The target was L-2-amino-thiazoline-4-carboxylic acid hydrolase, a bacterial enzyme. Its site was a largely helical surface, where hydrophobic side chains lay among several arginines beside a short loop.

Target sequence: MKLPSPPPTPVEERWKRLCQALAAERINLYFDLKKILGDEKGEEVFKKLYDEGIKRIRKNFPGGKLPVGELMRRELTSFPMLGFELTIDEVEEDGETTYYEHLTKCPFLDMARKMNTPEIPCDFLCNYDVELAIKDKRGRWEIISRMGDGAEECVFKIREWKE

Starting minibinder, 93 residues: MSEADKADVQEAIALMEHLGKLTKDKKDKKIIKKILDALQEYKDDDDGDITYDELRAKVEDLVDDMDSEEVAELALALINHLKALMNGTAPHR

Modelled complex:
């Protein structure tokens, strides 16, 4: 006799499980590269793979990038798909339009804590996002606070690249 | 393709349809529809003319045109998930 089949789980729950698996795989990639290649080379290769992913998409934008305001609006839709919870404030500050991005839930940090990783993902995901954005002149990103450091929220300060 | 494999492809289709509902960008929705067509063609390929690697390569080409990096990442992740399902290594228990 076959075991009784349970009702199918809702697609939303199956989606959540997929997002958790994706977070785990990216975290594992970072640590696996360091294990195989050594810390310094593994980090170099991981960052290079990260940069190649960004370059794949940016070729579709005029001049290889989006205006920061457009990017912020897209993030409000796309980041929750991955399991983030965030708000974005647009303010006029010091004569410039400034965006403050507030994250109250990060699926990568949650997964890293569940996995009990020796390094927080803020160091090799968010730090690399900021570094690469500045290198490529896609915007001026600053990390104000990180939940991985014990803050209540991750806060990013973001402005359009000048000159 | 076996009935078990077809069920795995149907799961990938369901998850890809969900991505399409979440996606607001018109161009990305259109690309997701093309990916769904490719997945259905793969599922219906009783003669085995389409390999998984050919399906993946087609999806990789399609996501290169997307406007959203996150949608592209998720679409590729769904194709990787399909391979794991067919190999019996997902869902993770």
């Amino acid at each position: 006799m076959k075991l009784p089949s349970p009702p199918p789980t809702p697609v939303e729950e199956r989606w959540k499980r997929l997002c958790q698996a994706l977070a785990a795989e990216r975290i594992n990639l970072y640590f696996d590269l360091k294990k195989i290649l050594g810390d310094e080379k593994g980090e170099e290769v991981f960052k290079k793979l990260y940069d190649e992913g960004i370059k794949r998409i940016r070729k579709n934008f005029p001049g290889g990038k989006l205006p920061v305001g457009e990017l912020m609006r897209r993030e409000l839709t796309s980041f929750p798909m991955l399991g983030f919870e965030l708000t974005i404030d647009e303010v006029e500050e010091d004569g410039e339009t400034t965006y403050y991005e507030h994250l109250t839930k990060c699926p990568f940090l949650d997964m890293a804590r569940k996995m009990n990783t020796p390094e927080i993902p803020c160091d090799f995901l968010c730090n690399y996002d900021v570094e690469l954005a500045i290198k490529d002149k896609r915007g001026r990103w600053e990390i104000i606070s990180r939940m991985g450091d014990g803050a209540e929220e991750c806060v990013f300060k973001i402005r359009e690249w000048k000159e | 393709m076996s009935e078990a494999d077809k069920a795995d492809v149907q799961e990938a289709i369901a998850l890809m349809e969900h991505l399409g509902k979440l996606t607001k960008d018109k161009k990305d929705k259109k690309i997701i529809k093309k990916i769904l067509d490719a997945l259905q063609e793969y599922k219906d390929d009783d003669d085995g003319d389409i390999t998984y690697d050919e399906l993946r390569a087609k999806v990789e080409d399609l996501v290169d045109d997307m406007d959203s990096e996150e949608v592209a990442e998720l679409a590729l992740a769904l194709i990787n998930h399909l391979k794991a399902l067919m190999n019996g290594t997902a869902p993770h228990r």

None of these binders was made or assayed, and all structures and outcomes were computed.

The binder's first helix laid Leu15, His18, Leu19 and Leu22 against target Trp15 and paired Glu11 with target Arg14. From its fourth helix, Leu74 reached target Trp15, Met81 and Leu82, while the end of its third helix met the target loop around Asn60. This design served as the current lead until a candidate surpassed it.

The Asp64→Thr/Val71→Trp candidate was predicted to bind far worse. Binder Asp64 had formed salt bridges with target Arg56 and Lys59, and binder Val71 had rested on target Met81. The candidate could not be placed reliably. Lost charge or added bulk might have been responsible, but the two were not separated.

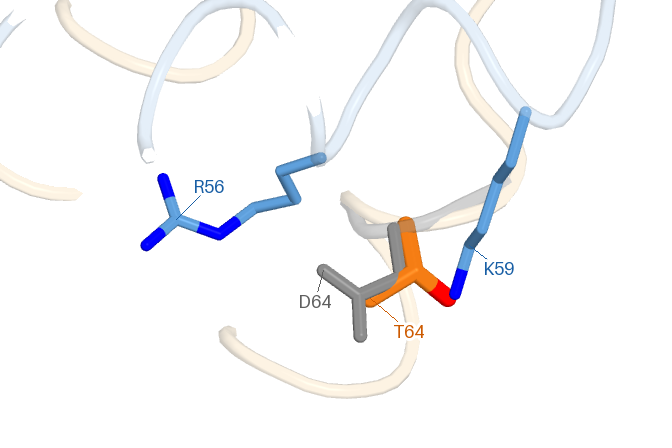
Asp64→Thr overlaid on the earlier pose, with the old side chain gray, the new one orange, and target Arg56 and Lys59 blue. In every panel, a dashed line is a polar contact in that particular model; the discussion ignores those that don't recur across predictions.

When the binder carried Glu11→Asn, its computed affinity fell steeply. Glutamate had both lain against target Arg14 and paired with its charge. The shorter, neutral asparagine could not form that salt bridge, which may explain why no dependable binding mode emerged.

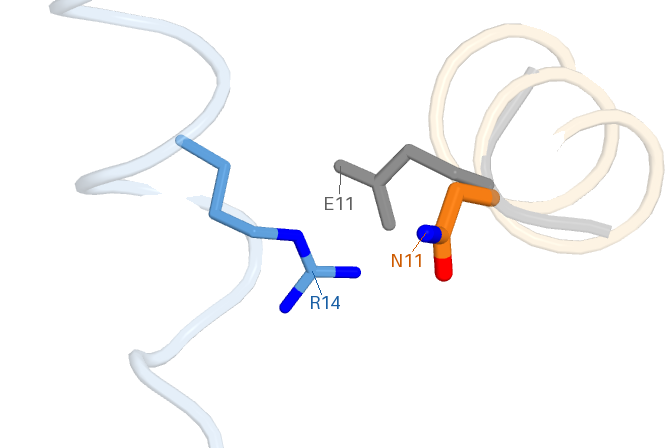
Glu11→Asn overlaid on the earlier pose, beside target Arg14.

According to the prediction, Glu73→Ile made the binder better at holding the target. This fourth-helix position exchanged a salt bridge with target Arg26 for nonpolar contact with target Ile57, and binder Leu78 gained contact with target Trp15. The hydrophobic gains apparently outweighed both the missing bridge and contacts lost at binder Asp64, Met66 and Glu69. The candidate became the current lead.

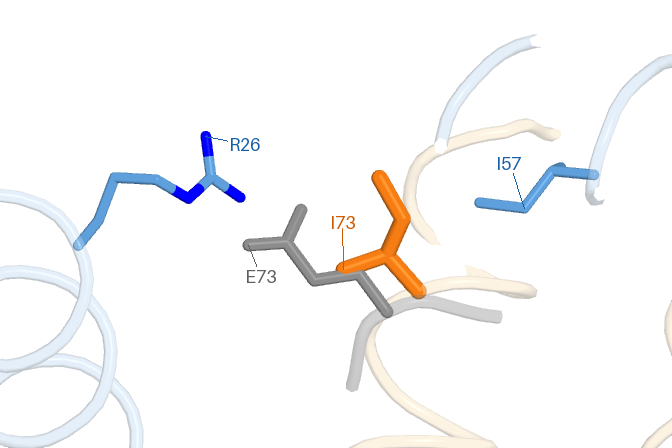
Glu73→Ile with target Arg26 and Ile57.

On this new background, the Glu11→Asn replacement reduced predicted affinity. Asparagine offered target Arg14 a hydrogen bond in place of the salt bridge and packing, and binder Leu78 lost touch with target Trp15. The penalty was milder than before, but again suggested that arginine preferred a charged partner.

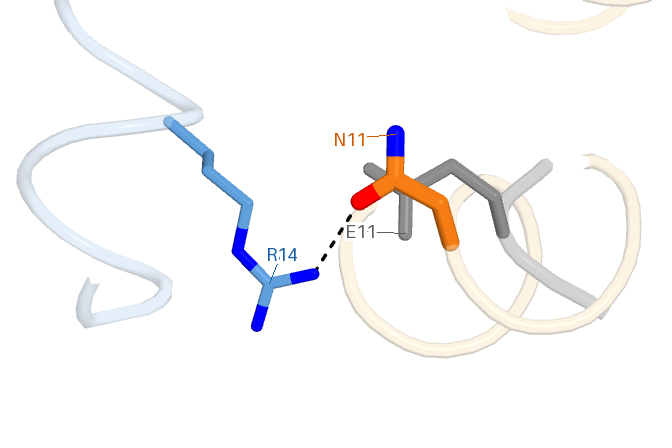
Glu11→Asn beside target Arg14.

Next to the current lead, Glu69→Asp/Leu74→Tyr was modelled as binding far worse. Binder Glu69 had formed salt bridges with target Arg58 and Arg138, and binder Leu74 had occupied the hydrophobic patch beside target Trp15. A shorter acid might have fallen out of reach, or a phenol fitted poorly, but the uncertain complex left the cause open.

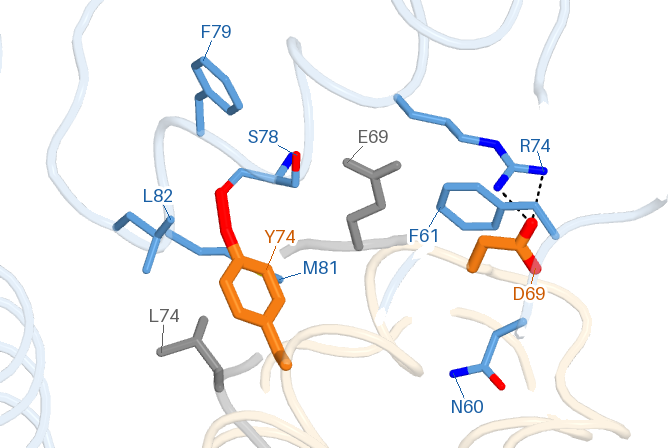
Glu69→Asp/Leu74→Tyr amid target residues including Phe61, Phe79, Met81 and Leu82.

The Glu11→Tyr/Ala72→Ile candidate lost much of its predicted affinity. Tyrosine removed the charge facing target Arg14, while isoleucine enlarged a fourth-helix residue that had only grazed target Ile57. No convincing arrangement was found, and neither replacement could be blamed alone.

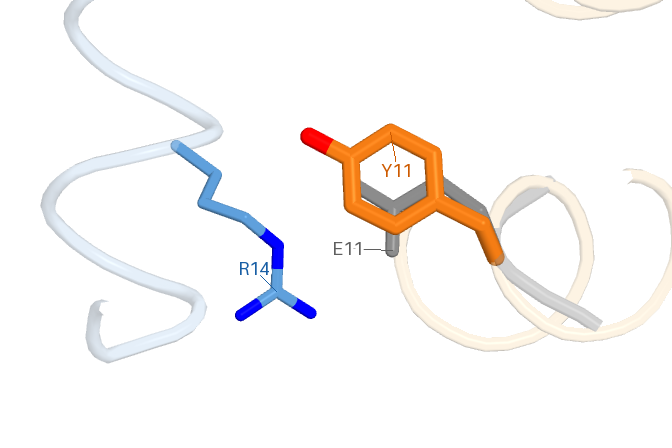
Glu11→Tyr overlaid on the earlier pose, near target Arg14.

As for Leu19→Val, the candidate was expected to bind far worse. Leucine had reached from the first helix to target Trp15. Valine, shorter and less suited to helices, probably supported that contact poorly, although the model gave no trustworthy placement.

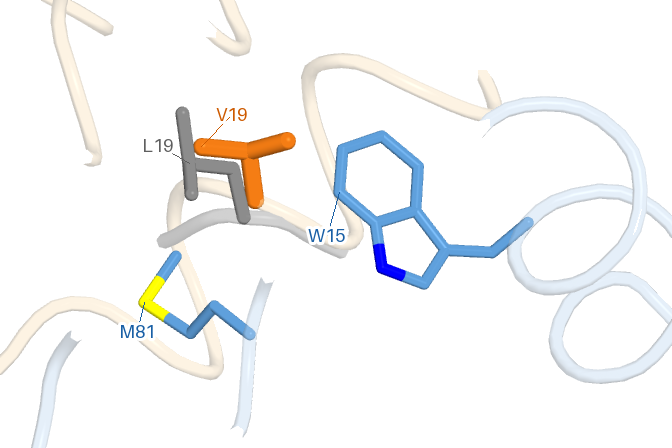
Leu19→Val with target Trp15 and Met81.

With Leu22→Phe in the binder, computed affinity dropped sharply. Leucine had touched both target Trp15 and Met81. The candidate had no well-defined position on the target, perhaps because a rigid aromatic ring could not fit the same space.

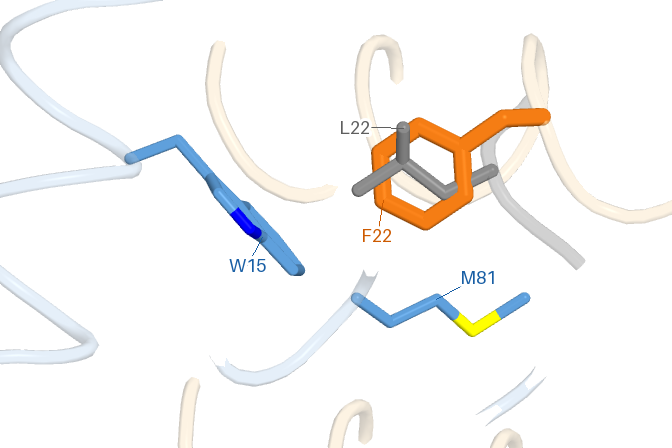
Leu22→Phe beside target Trp15 and Met81.

In the prediction, Ala14→Leu left the binder far worse at holding the target. Old and new side chains alike merely brushed target Val11 and Arg14 from the first helix. Binder Leu78 lost its contact with target Trp15, but the contacts did not explain so large a decline.

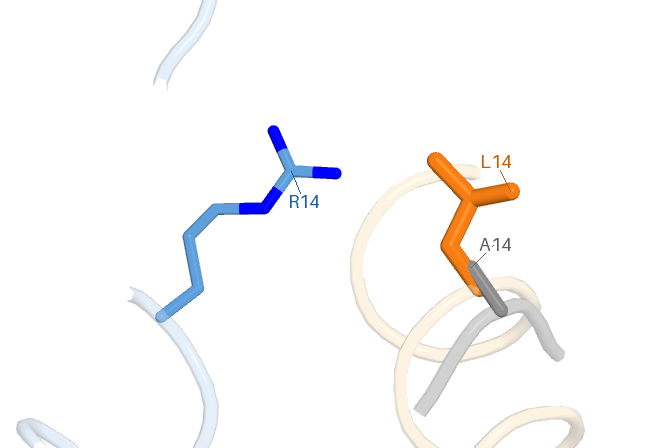
Ala14→Leu near target Arg14.

The Leu74→Phe replacement greatly reduced modelled affinity. The ring retained target Trp15 and Leu82 and reached target Cys19 and Leu22, but gave up target Met81. Binder Leu78 also parted from the tryptophan. The larger residue seemed to have found new neighbours at the expense of fit.

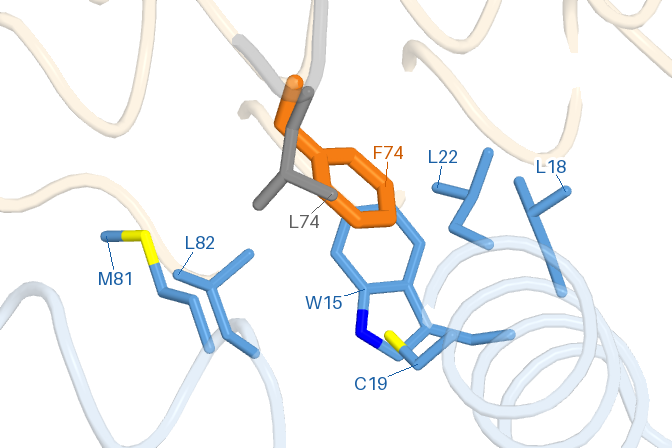
Leu74→Phe among target Trp15, Leu18, Cys19, Leu22, Met81 and Leu82.

Compared with the current lead, Met66→Ser was predicted to bind far more weakly. Methionine, in the loop preceding the binder's fourth helix, had leaned on target Phe61. A small polar serine presumably could not cover that aromatic surface, and the candidate's placement was unresolved.

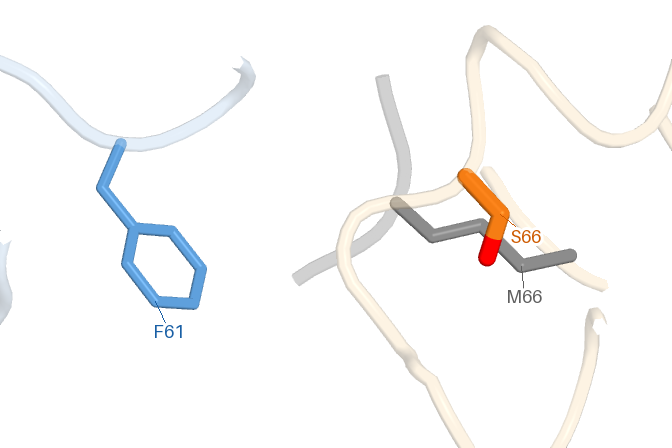
Met66→Ser beside target Phe61.

The Asp64→Ile candidate kept roughly the same predicted affinity. A salt bridge from the third helix to target Lys59 gave way to packing against target Asn60, suggesting that this charge was dispensable. The current lead remained unchanged.

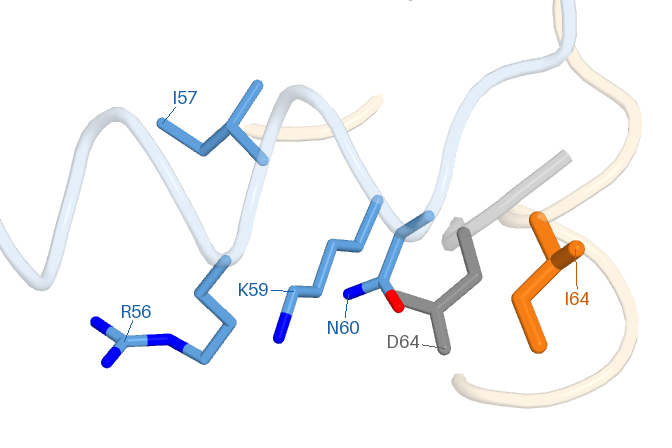
Asp64→Ile with target Arg56, Ile57, Lys59 and Asn60.

For Asp67→Tyr, the forecast was weaker binding. This binder loop residue kept its backbone hydrogen bond to target Arg74, packed against that arginine, and added hydrogen bonds to it and to target Glu70. These gains did not account for the result, though losing a negative charge near arginine may have mattered.

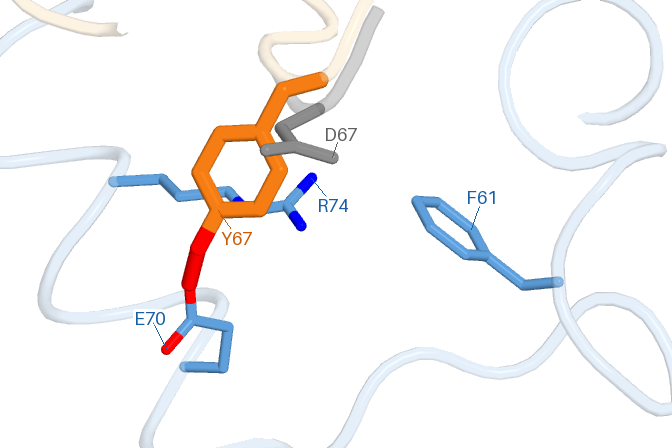
Asp67→Tyr with target Phe61, Glu70 and Arg74.

When the binder bore Glu11→Phe/Leu19→Met, its expected affinity fell a long way. The pair removed the salt bridge to target Arg14 and altered a side chain lying on target Trp15. Either could have contributed, and no reliable complex was available to distinguish them.

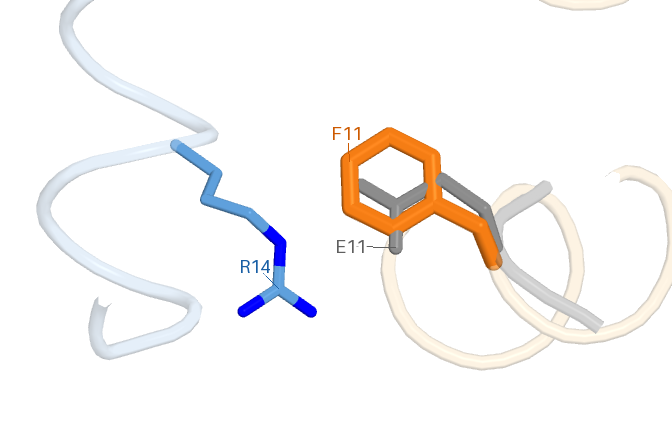
Glu11→Phe overlaid on the earlier pose, beside target Arg14.

By the prediction, Leu15→Val made the binder much poorer at holding the target. This first-helix leucine had spanned target Arg14 and Trp15. The candidate's binding mode was uncertain, but as at binder position 19, valine plausibly lacked the necessary reach.

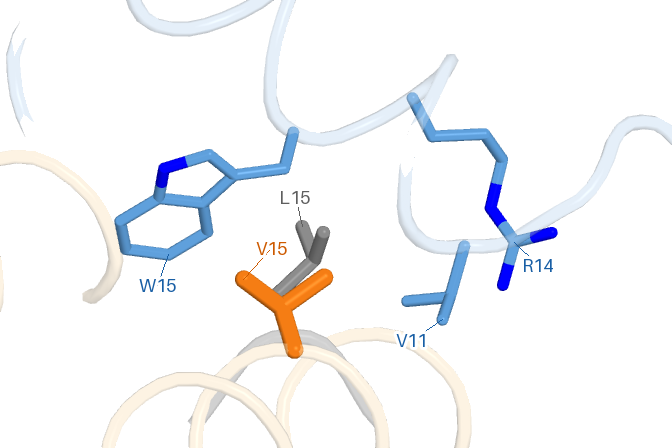
Leu15→Val overlaid on the earlier pose, with target Val11, Arg14 and Trp15.

The Asp64→Ser/His92→Phe replacements enhanced computed affinity. Serine exchanged the salt bridge with target Lys59 for a backbone hydrogen bond with target Asn60. Near the binder's C terminus, where histidine had made no lasting contact, phenylalanine settled against target Arg17, Leu18 and Ala21. The added nonpolar contact was a plausible benefit, although neither replacement was examined alone. Both passed into the current lead.

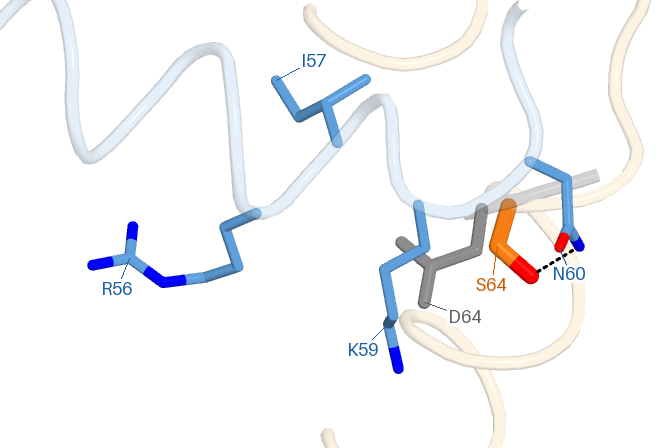
Asp64→Ser with target Arg56, Ile57, Lys59 and Asn60.

Against that lead, Leu78→Val was predicted to bind better, and it was retained. Leucine had touched target Trp15 and Leu18 from the fourth helix, whereas valine touched only the tryptophan. Binder Glu69, Ile73 and Ala77 also ceased packing against target Arg58, Ile57 and Leu22, respectively. A smaller residue might have let the helix seat more comfortably, but the contacts alone did not explain the gain.

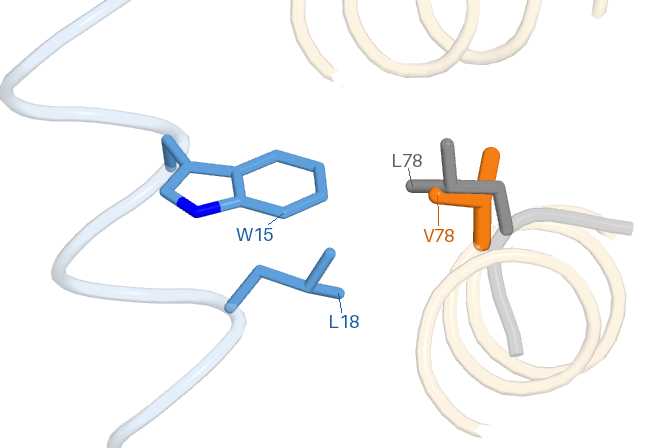
Leu78→Val beside target Trp15 and Leu18.

The best design overall carried Asp64→Ser/Glu73→Ile/Leu78→Val/His92→Phe. It had a confidently modelled interface and was predicted to bind far better than the starting design.

Final sequence: MSEADKADVQEAIALMEHLGKLTKDKKDKKIIKKILDALQEYKDDDDGDITYDELRAKVEDLVSDMDSEEVAILALAVINHLKALMNGTAPFR

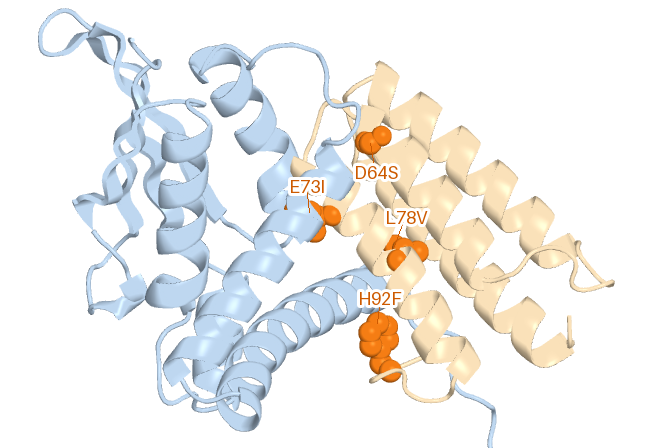
The final complex, with the target pale blue, the binder pale orange, and side chains differing from the start as orange spheres.

For this target, the predictions favored closely fitted aliphatic side chains around its Trp15: leucine at binder positions 15, 19, 22 and 74, and the smaller valine at 78. They also favored glutamate at binder position 11, opposite target Arg14, and retention of binder Met66 and Asp67. In the best design, binder Glu69 paired with target Arg58 and Arg138, and binder Glu70 hydrogen-bonded to target Ser78, although neither contribution was isolated.

Other salt bridges appeared expendable. Isoleucine was preferred to glutamate at binder position 73, and a small polar serine at 64 was favored together with an aromatic residue at 92. The changes to avoid, by these predictions, were neutralizing binder position 11, shortening 15 or 19 to valine, enlarging 14 to leucine, reducing 66 to serine, and placing aromatic rings at 22, 67 or 74.